Q: The target is an N-acetyltransferase from Micromonospora, and the binder is a nanobody.

Target sequence: MHLSPPVNRARWRDIDWIVDLVTATVAPTTLGAWLVPDQRRRPAVLAAAARIWIEHALLFGDAFLLKDGAAATVWFHRYRPTPPPPRYEERIEDACGEHVVRFRRLEQVLAARRPQEAHNHLAILAAPPDADRAAQAAAVLTGSHRLMDTLGLPMYAETHNDADRRLYRRLGYRERHRVSRPDGALLDVLWRPAPSLGVRTVAYPQPAARRTARGGGDRLALVADRSADTSSGR

Starting nanobody: EVQLVESGGGVVQPGRSLRLSCAASGFTFSRSAMHWVRQAPGKGLEWIGNILISGITRYNPSLKSLVTISRDDSTNTLYLQMNSLRAEDTAIYYCARSLPFSGDLDYWGKGTLVTVSS

Structure prediction before any mutation:
């Protein structure tokens, strides 16, 4: 029946592709336009910033791809603090240039709302806009959940658009509250309870075999976190 | 069925500019990275550049200042703008689609001939 999962776990060789998916997802959105107002530079700046956090997620989380590469999810395992990316302040400034202040402001807002409970954080749902987007977003997220649920933790997500909010609710997420973005738009914060796994004594404090040096990984949420939206999604 | 059809070729004088088009059908164009490649008479294939699904472009360093690649996802069309054409730019120009992950060019158009001649 389930001889292979509908998604692949990403490897280092997949980073370029995931960066392009994330960039194509965020660039046409109001968040992307606010982060990088210069439309000509927007894709390059977003890609450079996203790469920092996607690389970091492969060390302190996971990323999953549909088998045809059409959509991806990027996750952080937040059952222990994740360290910041090496030399992050220098690297994000080099990536963003004059736009870095807006990236930092978004990070501050998202970091302030992060749950204290141990959880898996869905930092990005990358599904670029087109006619197939809804099916591809649902497929990649459903496949990702099959694998992430084996960790026995609840899940946390932010959403910037109504279509993804409805998708998350169908998959067991519940709205927690709304957060004001620095540009004045609102985003929804959602929570999905842990699957019922009975006694789960080892999932929380995991050893080095699971990349245990997990500190703050909130920079990926700063860069991008959802598929494209017209900002008027509500 | 995947189809890529180049157009806009022809005879052009040196120093002029030319824009080529590539009409795509049979696949989701907006989800594919697209490439331009050329082949001069008696020579091998020369990669010109590509454009990613995000719109980011990359170019062969030897051609970088002479060419611009763009895409219009609403019309499924890829473009190549060439400036300051020289006789050495005489070639068959192909558009191609790359596979995700590997980057291999799996479908090619039939090409359009550009002849730069006075």
């Amino acid at each position: 029946m389930h001889l292979s999962p509908p998604v692949n776990r990403a490897r280092w060789r997949d980073i370029d592709w995931i960066v392009d998916l994330v960039t194509a997802t965020v660039a046409p959105t109001t968040l992307g336009a606010w982060l990088v107002p210069d439309q000509r530079r927007r894709p390059a700046v977003l890609a450079a910033a996203a790469r920092i956090w996607i690389e970091h997620a492969l060390l302190f989380g996971d990323a999953f791809l549909l088998k045809d590469g059409a959509a991806a999810t990027v996750w952080f395992h937040r059952y222990r603090p994740t360290p910041p990316p090496p030399r992050y302040e220098e690297r994000i400034e080099d990536a963003c240039g004059e736009h870095v202040v807006r990236f930092r402001r978004l990070e501050q807002v998202l970091a302030a709302r992060r749950p204290q409970e141990a959880h898996n954080h869905l930092a990005i749902l990358a599904a670029p806009p087109d006619a197939d987007r809804a099916a591809q977003a649902a497929a990649v997220l459903t496949g990702s959940h099959r694998l992430m649920d084996t960790l026995g933790l609840p899940m946390y997500a932010e959403t910037h658009n109504d279509a993804d909010r409805r998708l998350y609710r169908r998959l067991g997420y519940r709205e927690r509250h709304r957060v004001s973005r620095p540009d004045g738009a609102l985003l929804d914060v959602l929570w999905r309870p842990a699957p019922s796994l009975g006694v789960r004594t080892v999932a929380y404090p995991q050893p080095a075999a699971r990349r245990t040096a997990r500190g703050g990984g909130d920079r990926l949420a700063l860069v991008a976190d959802r598929s494209a939206d017209t900002s008027s999604g509500r | 069925e995947v189809q890529l059809v180049e157009s806009g070729g022809g005879v052009v004088q040196p120093g002029r500019s030319l824009r080529l088009s590539c009409a795509a059908s049979g696949f989701t164009f907006s989800r594919s990275a697209m490439h331009w490649v050329r082949q001069a008479p008696g020579k091998g294939l020369e990669w010109i550049g590509n454009i990613l699904i995000s719109g980011i472009t990359r170019y062969n360093p030897s051609l970088k200042s002479l060419v611009t690649i763009s895409r219009d996802d609403s019309t499924n069309t890829l473009y190549l703008q060439m400036n300051s054409l020289r006789a050495e730019d005489t070639a068959i120009y192909y558009c191609a689609r790359s596979l995700p992950f590997s980057g291999d060019l799996d479908y090619w158009g039939k090409g359009t001939l550009v002849t730069v001649s006075s």

Where do they meet?

A: The site spans target helices bearing Trp17, Asp20, Leu21, Ala24 and Pro43, a strand bearing Leu65 and Leu66, and loops around Gly69 and Asp130. Numbering is sequential along each chain, not an antibody scheme. All structures and outcomes here are computed, reflecting predicted interface quality with no experiments behind them.

Q: Take arginine in place of Ser30, threonine in place of Gly55 and tyrosine in place of Ile56. In CDR1, Ser30 grazes target Asp130; in CDR2, Gly55 has no steady partner and Ile56 rests on target Pro43 and Ala44. True or false: this favors binding.

A: False; it is predicted to disfavor binding. No reliable pose emerges, and no single mutation can be blamed. The starting nanobody remains the working design, against which variants are judged.

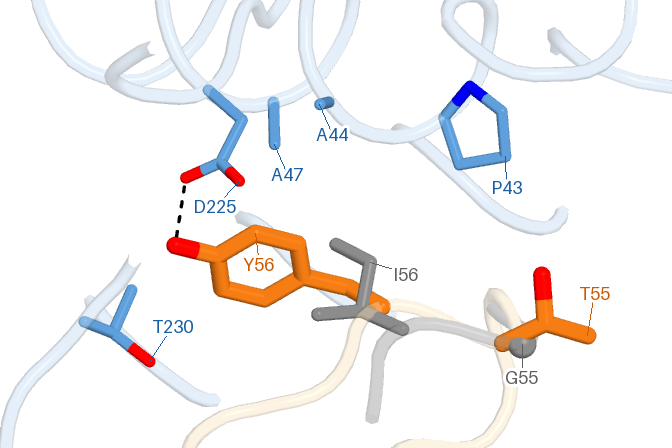
Tyrosine in place of Ile56 and threonine in place of Gly55, with old side chains gray, new ones orange, and target residues including Pro43 and Ala44 blue. Throughout, dashed lines are the polar contacts of just the one model drawn; the description keeps to bonds found in a majority of the models.

Q: Next is lysine in place of Arg31. This CDR1 arginine forms a salt bridge with target Asp130 and hydrogen-bonds to Gln136 and the backbones of Ala70 and Pro128. Is the effect on affinity positive, negative, or null?

A: About null, as predicted, so the working design stays. In a shifted pose, lysine keeps the salt bridge and the Gln136 bond but lacks the backbone bonds. The shared positive charge may be enough.

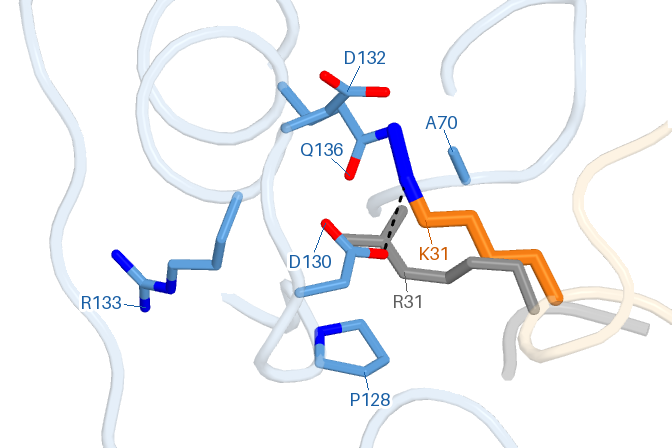
Lysine in place of Arg31, near target Ala70, Asp130 and Gln136.

Q: In CDR3, Phe101 lies against target Trp17, Leu65 and Gly69. In what direction, if any, would glycine in place of Phe101 move binding?

A: Downward, by the prediction, with no dependable pose. Removing the ring probably leaves that largely nonpolar patch uncovered.

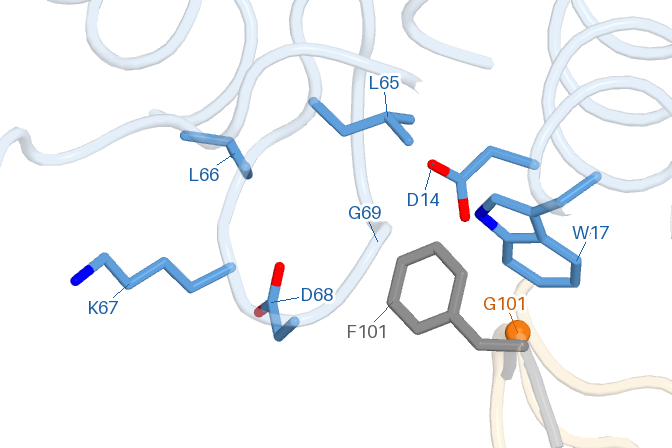
Glycine in place of Phe101, overlaid on the earlier pose near target Trp17, Leu65 and Gly69.

Q: At that same patch, does tyrosine in place of Phe101 do anything to binding?

A: Yes, it weakens predicted binding, and the placement becomes uncertain. Tyrosine adds only a hydroxyl, so the patch may lack room or a partner for it.

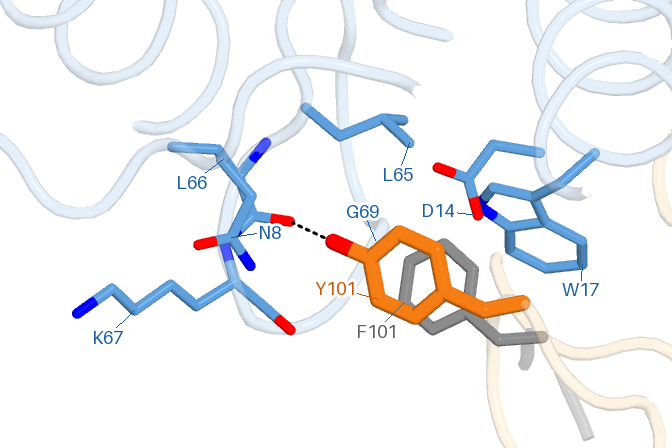
Tyrosine in place of Phe101, near target Trp17 and Leu65.

Q: Consider glycine in place of Thr28, threonine in place of Arg31 and arginine in place of Leu52. Thr28 brushes target Asp130 and Asp132, Arg31 pairs with Asp130, and Leu52 leans on target Asp20. Is affinity likely to rise or fall?

A: It is expected to fall. No trustworthy pose results; losing the charge at binder position 31 could contribute, but the mutations are not separated.

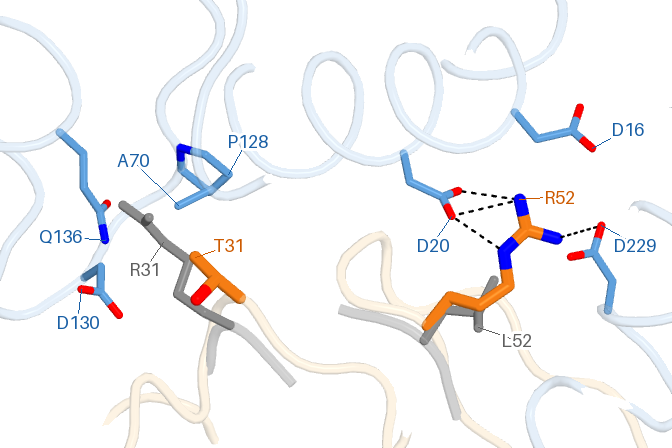
Threonine in place of Arg31 and arginine in place of Leu52, near target Asp20 and Asp130.

Q: Now glutamate in place of Arg31, tyrosine in place of Pro100 and methionine in place of Phe101. The arginine pairs with target Asp130, and both CDR3 residues touch target Trp17. True or false: this favors binding.

A: False; modelled binding suffers, and the pose is unresolved. Glutamate may repel target Asp130, while the other mutations may disturb packing around Trp17.

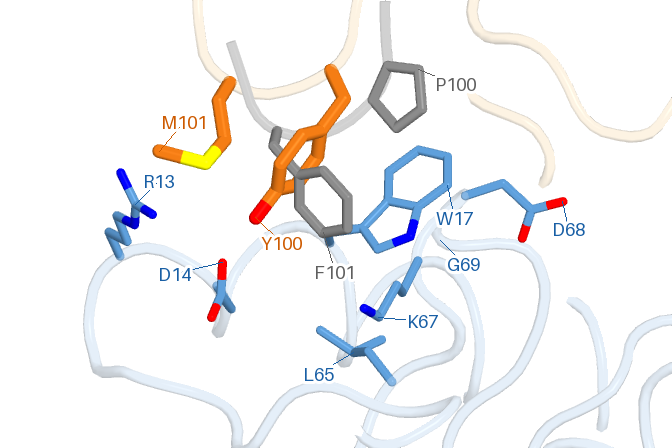
Methionine in place of Phe101 and tyrosine in place of Pro100, overlaid on the earlier pose near target Trp17 and Leu65.

Q: What about arginine in place of Ser30, proline in place of Ala33 and asparagine in place of Arg58? Ser30 grazes target Asp130; the others have no steady contact. Is the effect positive, negative, or null?

A: Positive, with a large predicted gain, and all three enter the working design. Arg30 lies against target Pro129 and Asp130, hydrogen-bonding to the Pro129 backbone. Pro33 meets target Trp17, while Asn58 finds no steady partner. Binder Arg31 trades its hydrogen bonds to target Ala70, Pro128 and Gln136 for a salt bridge with Asp132.

More positive charge plausibly suits this acidic loop, and proline rings often pack well against tryptophan. Credit cannot be divided, though, and Arg30 also appears in an earlier variant that fares worse.

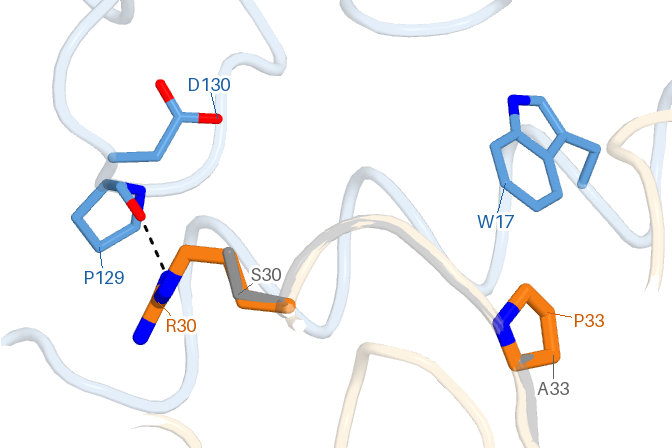
Arginine in place of Ser30 and proline in place of Ala33, overlaid near target Trp17, Pro129 and Asp130.

Q: Leu105 in CDR3 has no steady target contact. Which way, if any, would aspartate in place of Leu105 move binding?

A: Downward, in the model. Aspartate finds no partner either, but the pose shifts. Binder His35, Leu45 and Trp47 pick up contacts near the target's C-terminus, while Arg30 loses its backbone bond and Phe101 leaves target Trp17 and Gly69. The effect seems indirect, perhaps through loop shape.

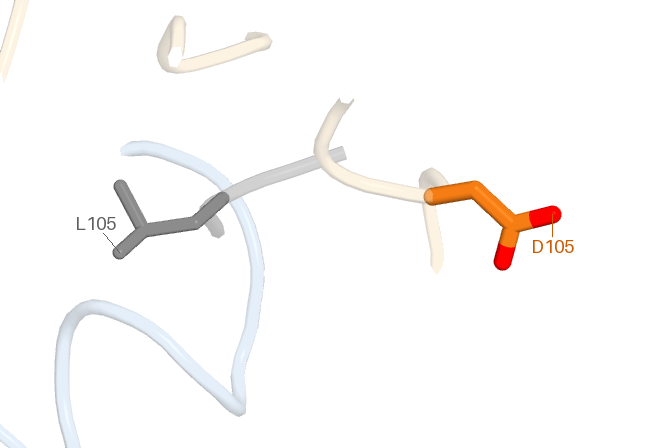
Aspartate in place of Leu105, overlaid, with no target residue close enough to draw.

Q: Take phenylalanine in place of Arg30, leucine in place of Ser54 and glutamine in place of Pro100. Arg30 contacts target Pro129 and Asp130, Ser54 hydrogen-bonds to target Asp20, and Pro100 touches target Trp17. Does this do anything to binding?

A: Yes, predicted binding weakens greatly, leaving no credible pose. The variant gives up a charge, a hydroxyl and a rigid ring, any of which could matter.

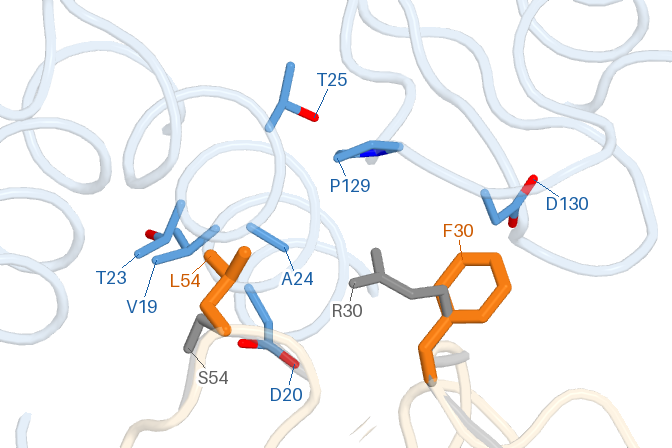
Leucine in place of Ser54 and phenylalanine in place of Arg30, overlaid on the earlier pose near target Asp20 and Asp130.

Q: Assess tyrosine in place of Arg30, threonine in place of Asn58 and threonine in place of Phe101. Arg30 contacts target Pro129 and Asp130, Asn58 has no steady partner, and Phe101 covers target Trp17, Leu65 and Gly69. Is affinity gained or lost?

A: A loss is predicted. Tyr30 touches target Asp130 and bonds to the Ala131 backbone, but Thr101 only skims the surface, and binder Arg31 loses its bridge to target Asp132. Both reduced packing and lost charge pairing may contribute.

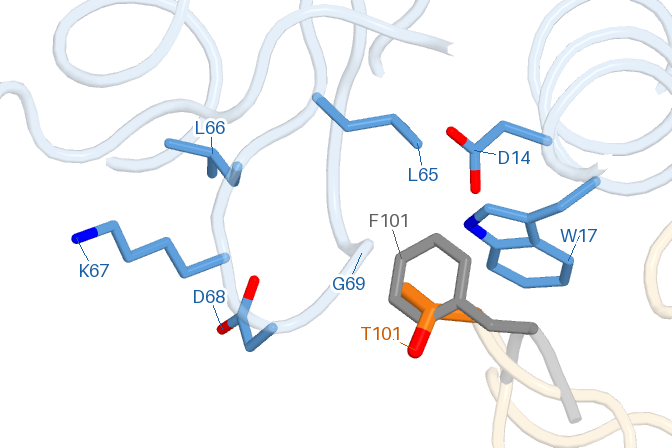
Threonine in place of Phe101, near target Asp14, Lys67 and Gly69.

Q: Ile53 in CDR2 nestles against target Asp20, Leu21 and Ala24, its backbone hydrogen-bonding to Asp20. True or false: glycine in place of Ile53 favors binding.

A: False; computed binding is far worse, with no settled pose. Glycine presumably removes the hydrophobic packing against this helix and loosens the loop.

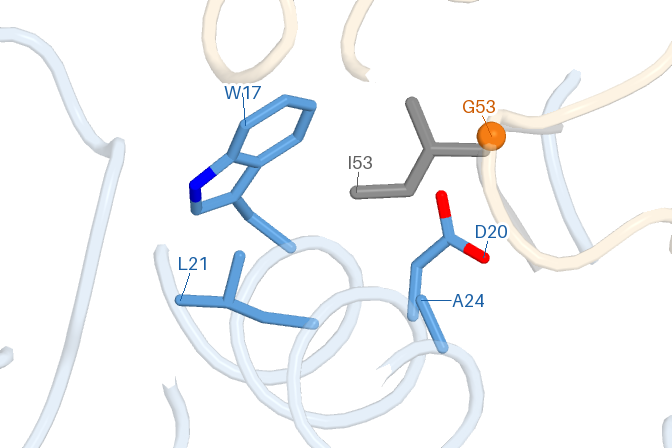
Glycine in place of Ile53, overlaid on the earlier pose near target Asp20, Leu21 and Ala24.

Q: Asp106 in CDR3 makes no steady target contact. Is the effect of glutamate in place of Asp106 positive, negative, or null?

A: Positive in the prediction, so it joins the working design. Glu106 makes no steady contact either, but the pose shifts. Binder Arg31 gains packing with target Gln136, and Pro100 with target Asp68 and Gly69, while Phe101 leaves target Trp17 and Gly69. The contacts do not explain why a longer side chain does this.

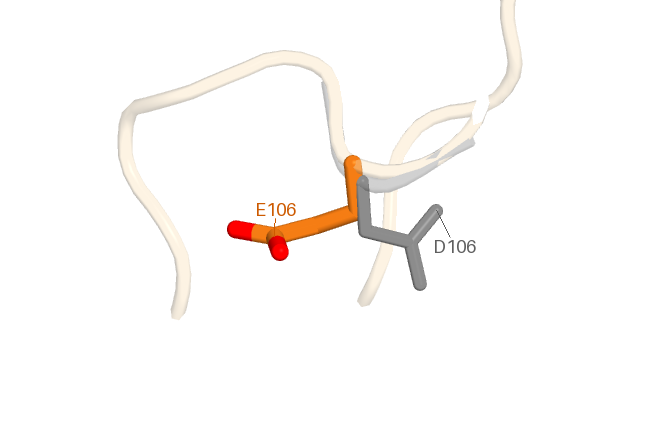
Glutamate in place of Asp106, overlaid, with no target residue close enough to draw.

Q: Consider threonine in place of Arg30, asparagine in place of Pro33 and isoleucine in place of Pro100. Arg30 now forms a salt bridge with target Asp130, and both prolines touch target Trp17. Which way, if any, does binding move?

A: Sharply downward, as modelled, with no reliable placement. Losing the salt bridge and both rings beside target Trp17 may undermine two parts of the interface at once.

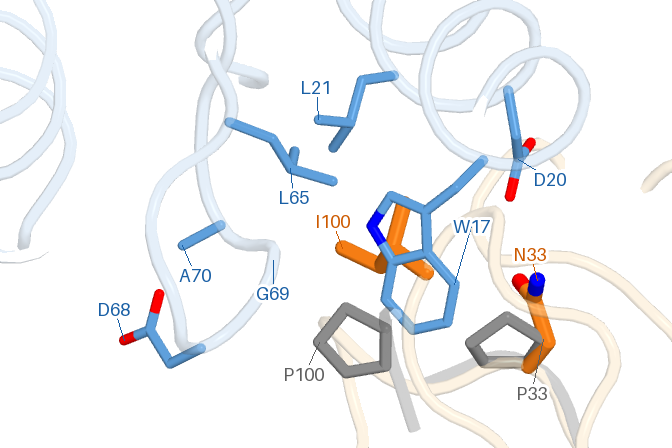
Isoleucine in place of Pro100 and asparagine in place of Pro33, overlaid on the earlier pose near target Trp17, Asp68 and Gly69.

Q: Leu99 in CDR3 only brushes target Trp17. Does tyrosine in place of Leu99 do anything to binding?

A: Yes, it weakens predicted binding. Tyrosine touches Trp17 just as lightly, but the pose moves, binder Arg31 rearranges its contacts and Phe101 loses target Leu66. The larger ring apparently adds no useful packing.

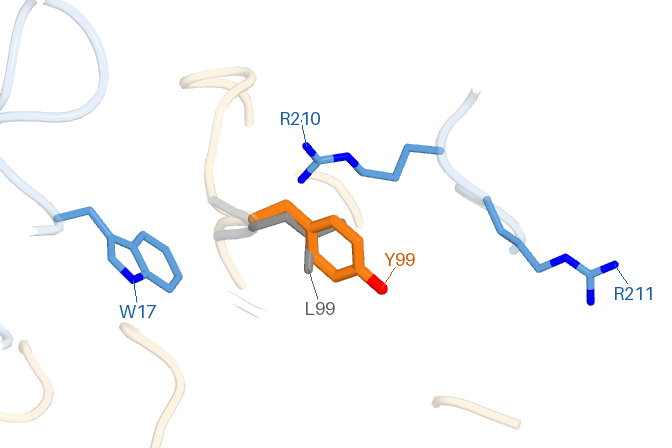
Tyrosine in place of Leu99, overlaid near target Trp17, Arg210 and Arg211.

Q: Assess lysine in place of Ile53, which sits against target Asp20, Leu21 and Ala24. Is affinity likely to rise or fall?

A: It is predicted to fall steeply, and no convincing pose remains. Despite the nearby aspartate, this spot seems to need nonpolar bulk, consistent with the glycine result.

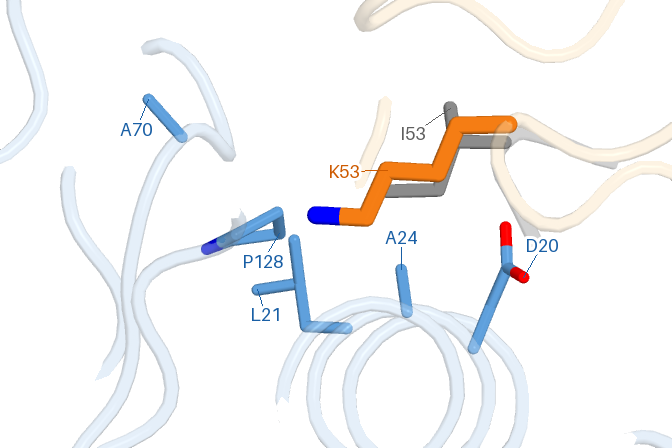
Lysine in place of Ile53, overlaid on the earlier pose near target Asp20, Leu21 and Ala24.

Q: True or false: lysine in place of Leu99, at the edge of target Trp17, favors binding.

A: False; it disfavors binding in the model. The pose shifts and lysine still only grazes Trp17, so the contacts offer no clear explanation.

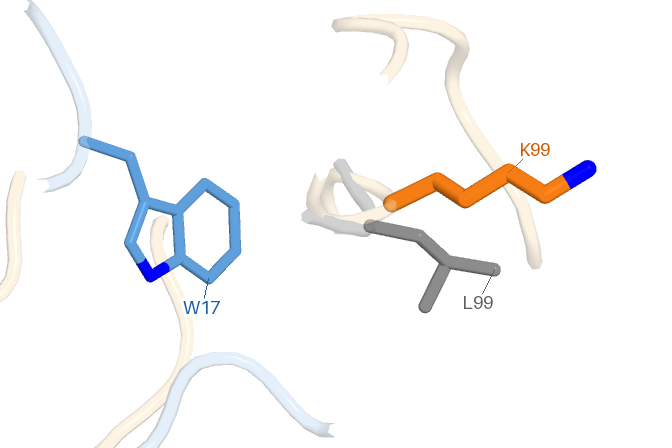
Lysine in place of Leu99, near target Trp17.

Q: Take lysine in place of Asn58, glycine in place of Leu99 and glycine in place of Phe101. Asn58 has no steady partner, Leu99 grazes target Trp17, and Phe101 now contacts target Asn8, Asp14, Leu65, Leu66 and Lys67. Is the effect positive, negative, or null?

A: Strongly negative, by the prediction. In a shifted pose, Lys58 has no steady partner, Gly99 grazes target Trp17, and Gly101 offers only a backbone hydrogen bond to target Asp14. Losing the ring probably contributes, since that mutation alone also harms the starting design.

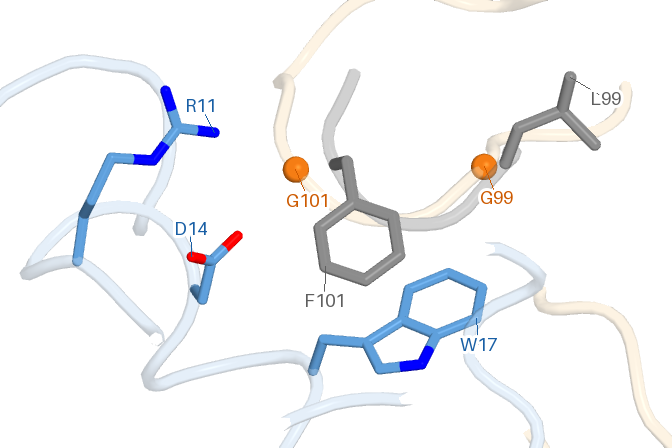
Glycine in place of both Phe101 and Leu99, overlaid near target Arg11, Asp14 and Trp17.

Q: Which design comes out best overall?

A: The one with arginine in place of Ser30, proline in place of Ala33, asparagine in place of Arg58 and glutamate in place of Asp106. Its predicted binding is far better than the start's, with a confidently modelled interface.

Final sequence: EVQLVESGGGVVQPGRSLRLSCAASGFTFRRSPMHWVRQAPGKGLEWIGNILISGITNYNPSLKSLVTISRDDSTNTLYLQMNSLRAEDTAIYYCARSLPFSGDLEYWGKGTLVTVSS

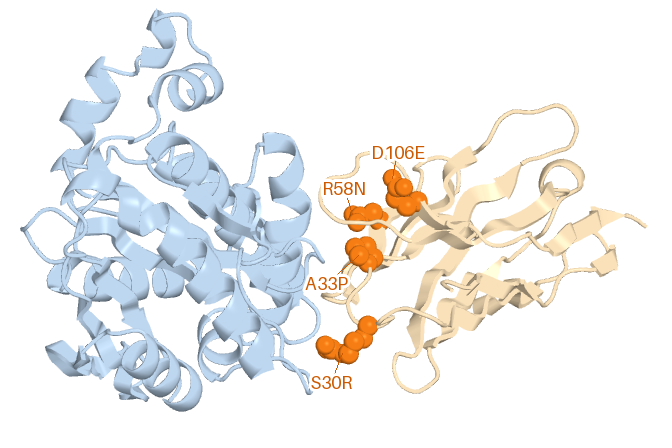
The whole final complex, with the target pale blue, the binder pale orange and side chains that differ from the start as orange spheres.

Q: What does this target want from a binder?

A: The predictions favor positive side chains at binder positions 30 and 31, beside the target's acidic Asp130 loop, and prolines at 33 and 100 against target Trp17. In CDR2, they favor hydrophobic Ile53 against target Leu21 and Ala24, with small, polar Ser54 hydrogen-bonding to target Asp20. In CDR3, they favor phenylalanine at 101 near target Leu65. Single mutations support the preferences at 53 and 101, while those at 30, 33, 54 and 100 rest on contacts and combined mutations.

They disfavor glycine or lysine at binder position 53, and glycine or even tyrosine at 101. Residues with little direct contact also matter: the predictions favor keeping leucines at 99 and 105, and glutamate over aspartate at 106.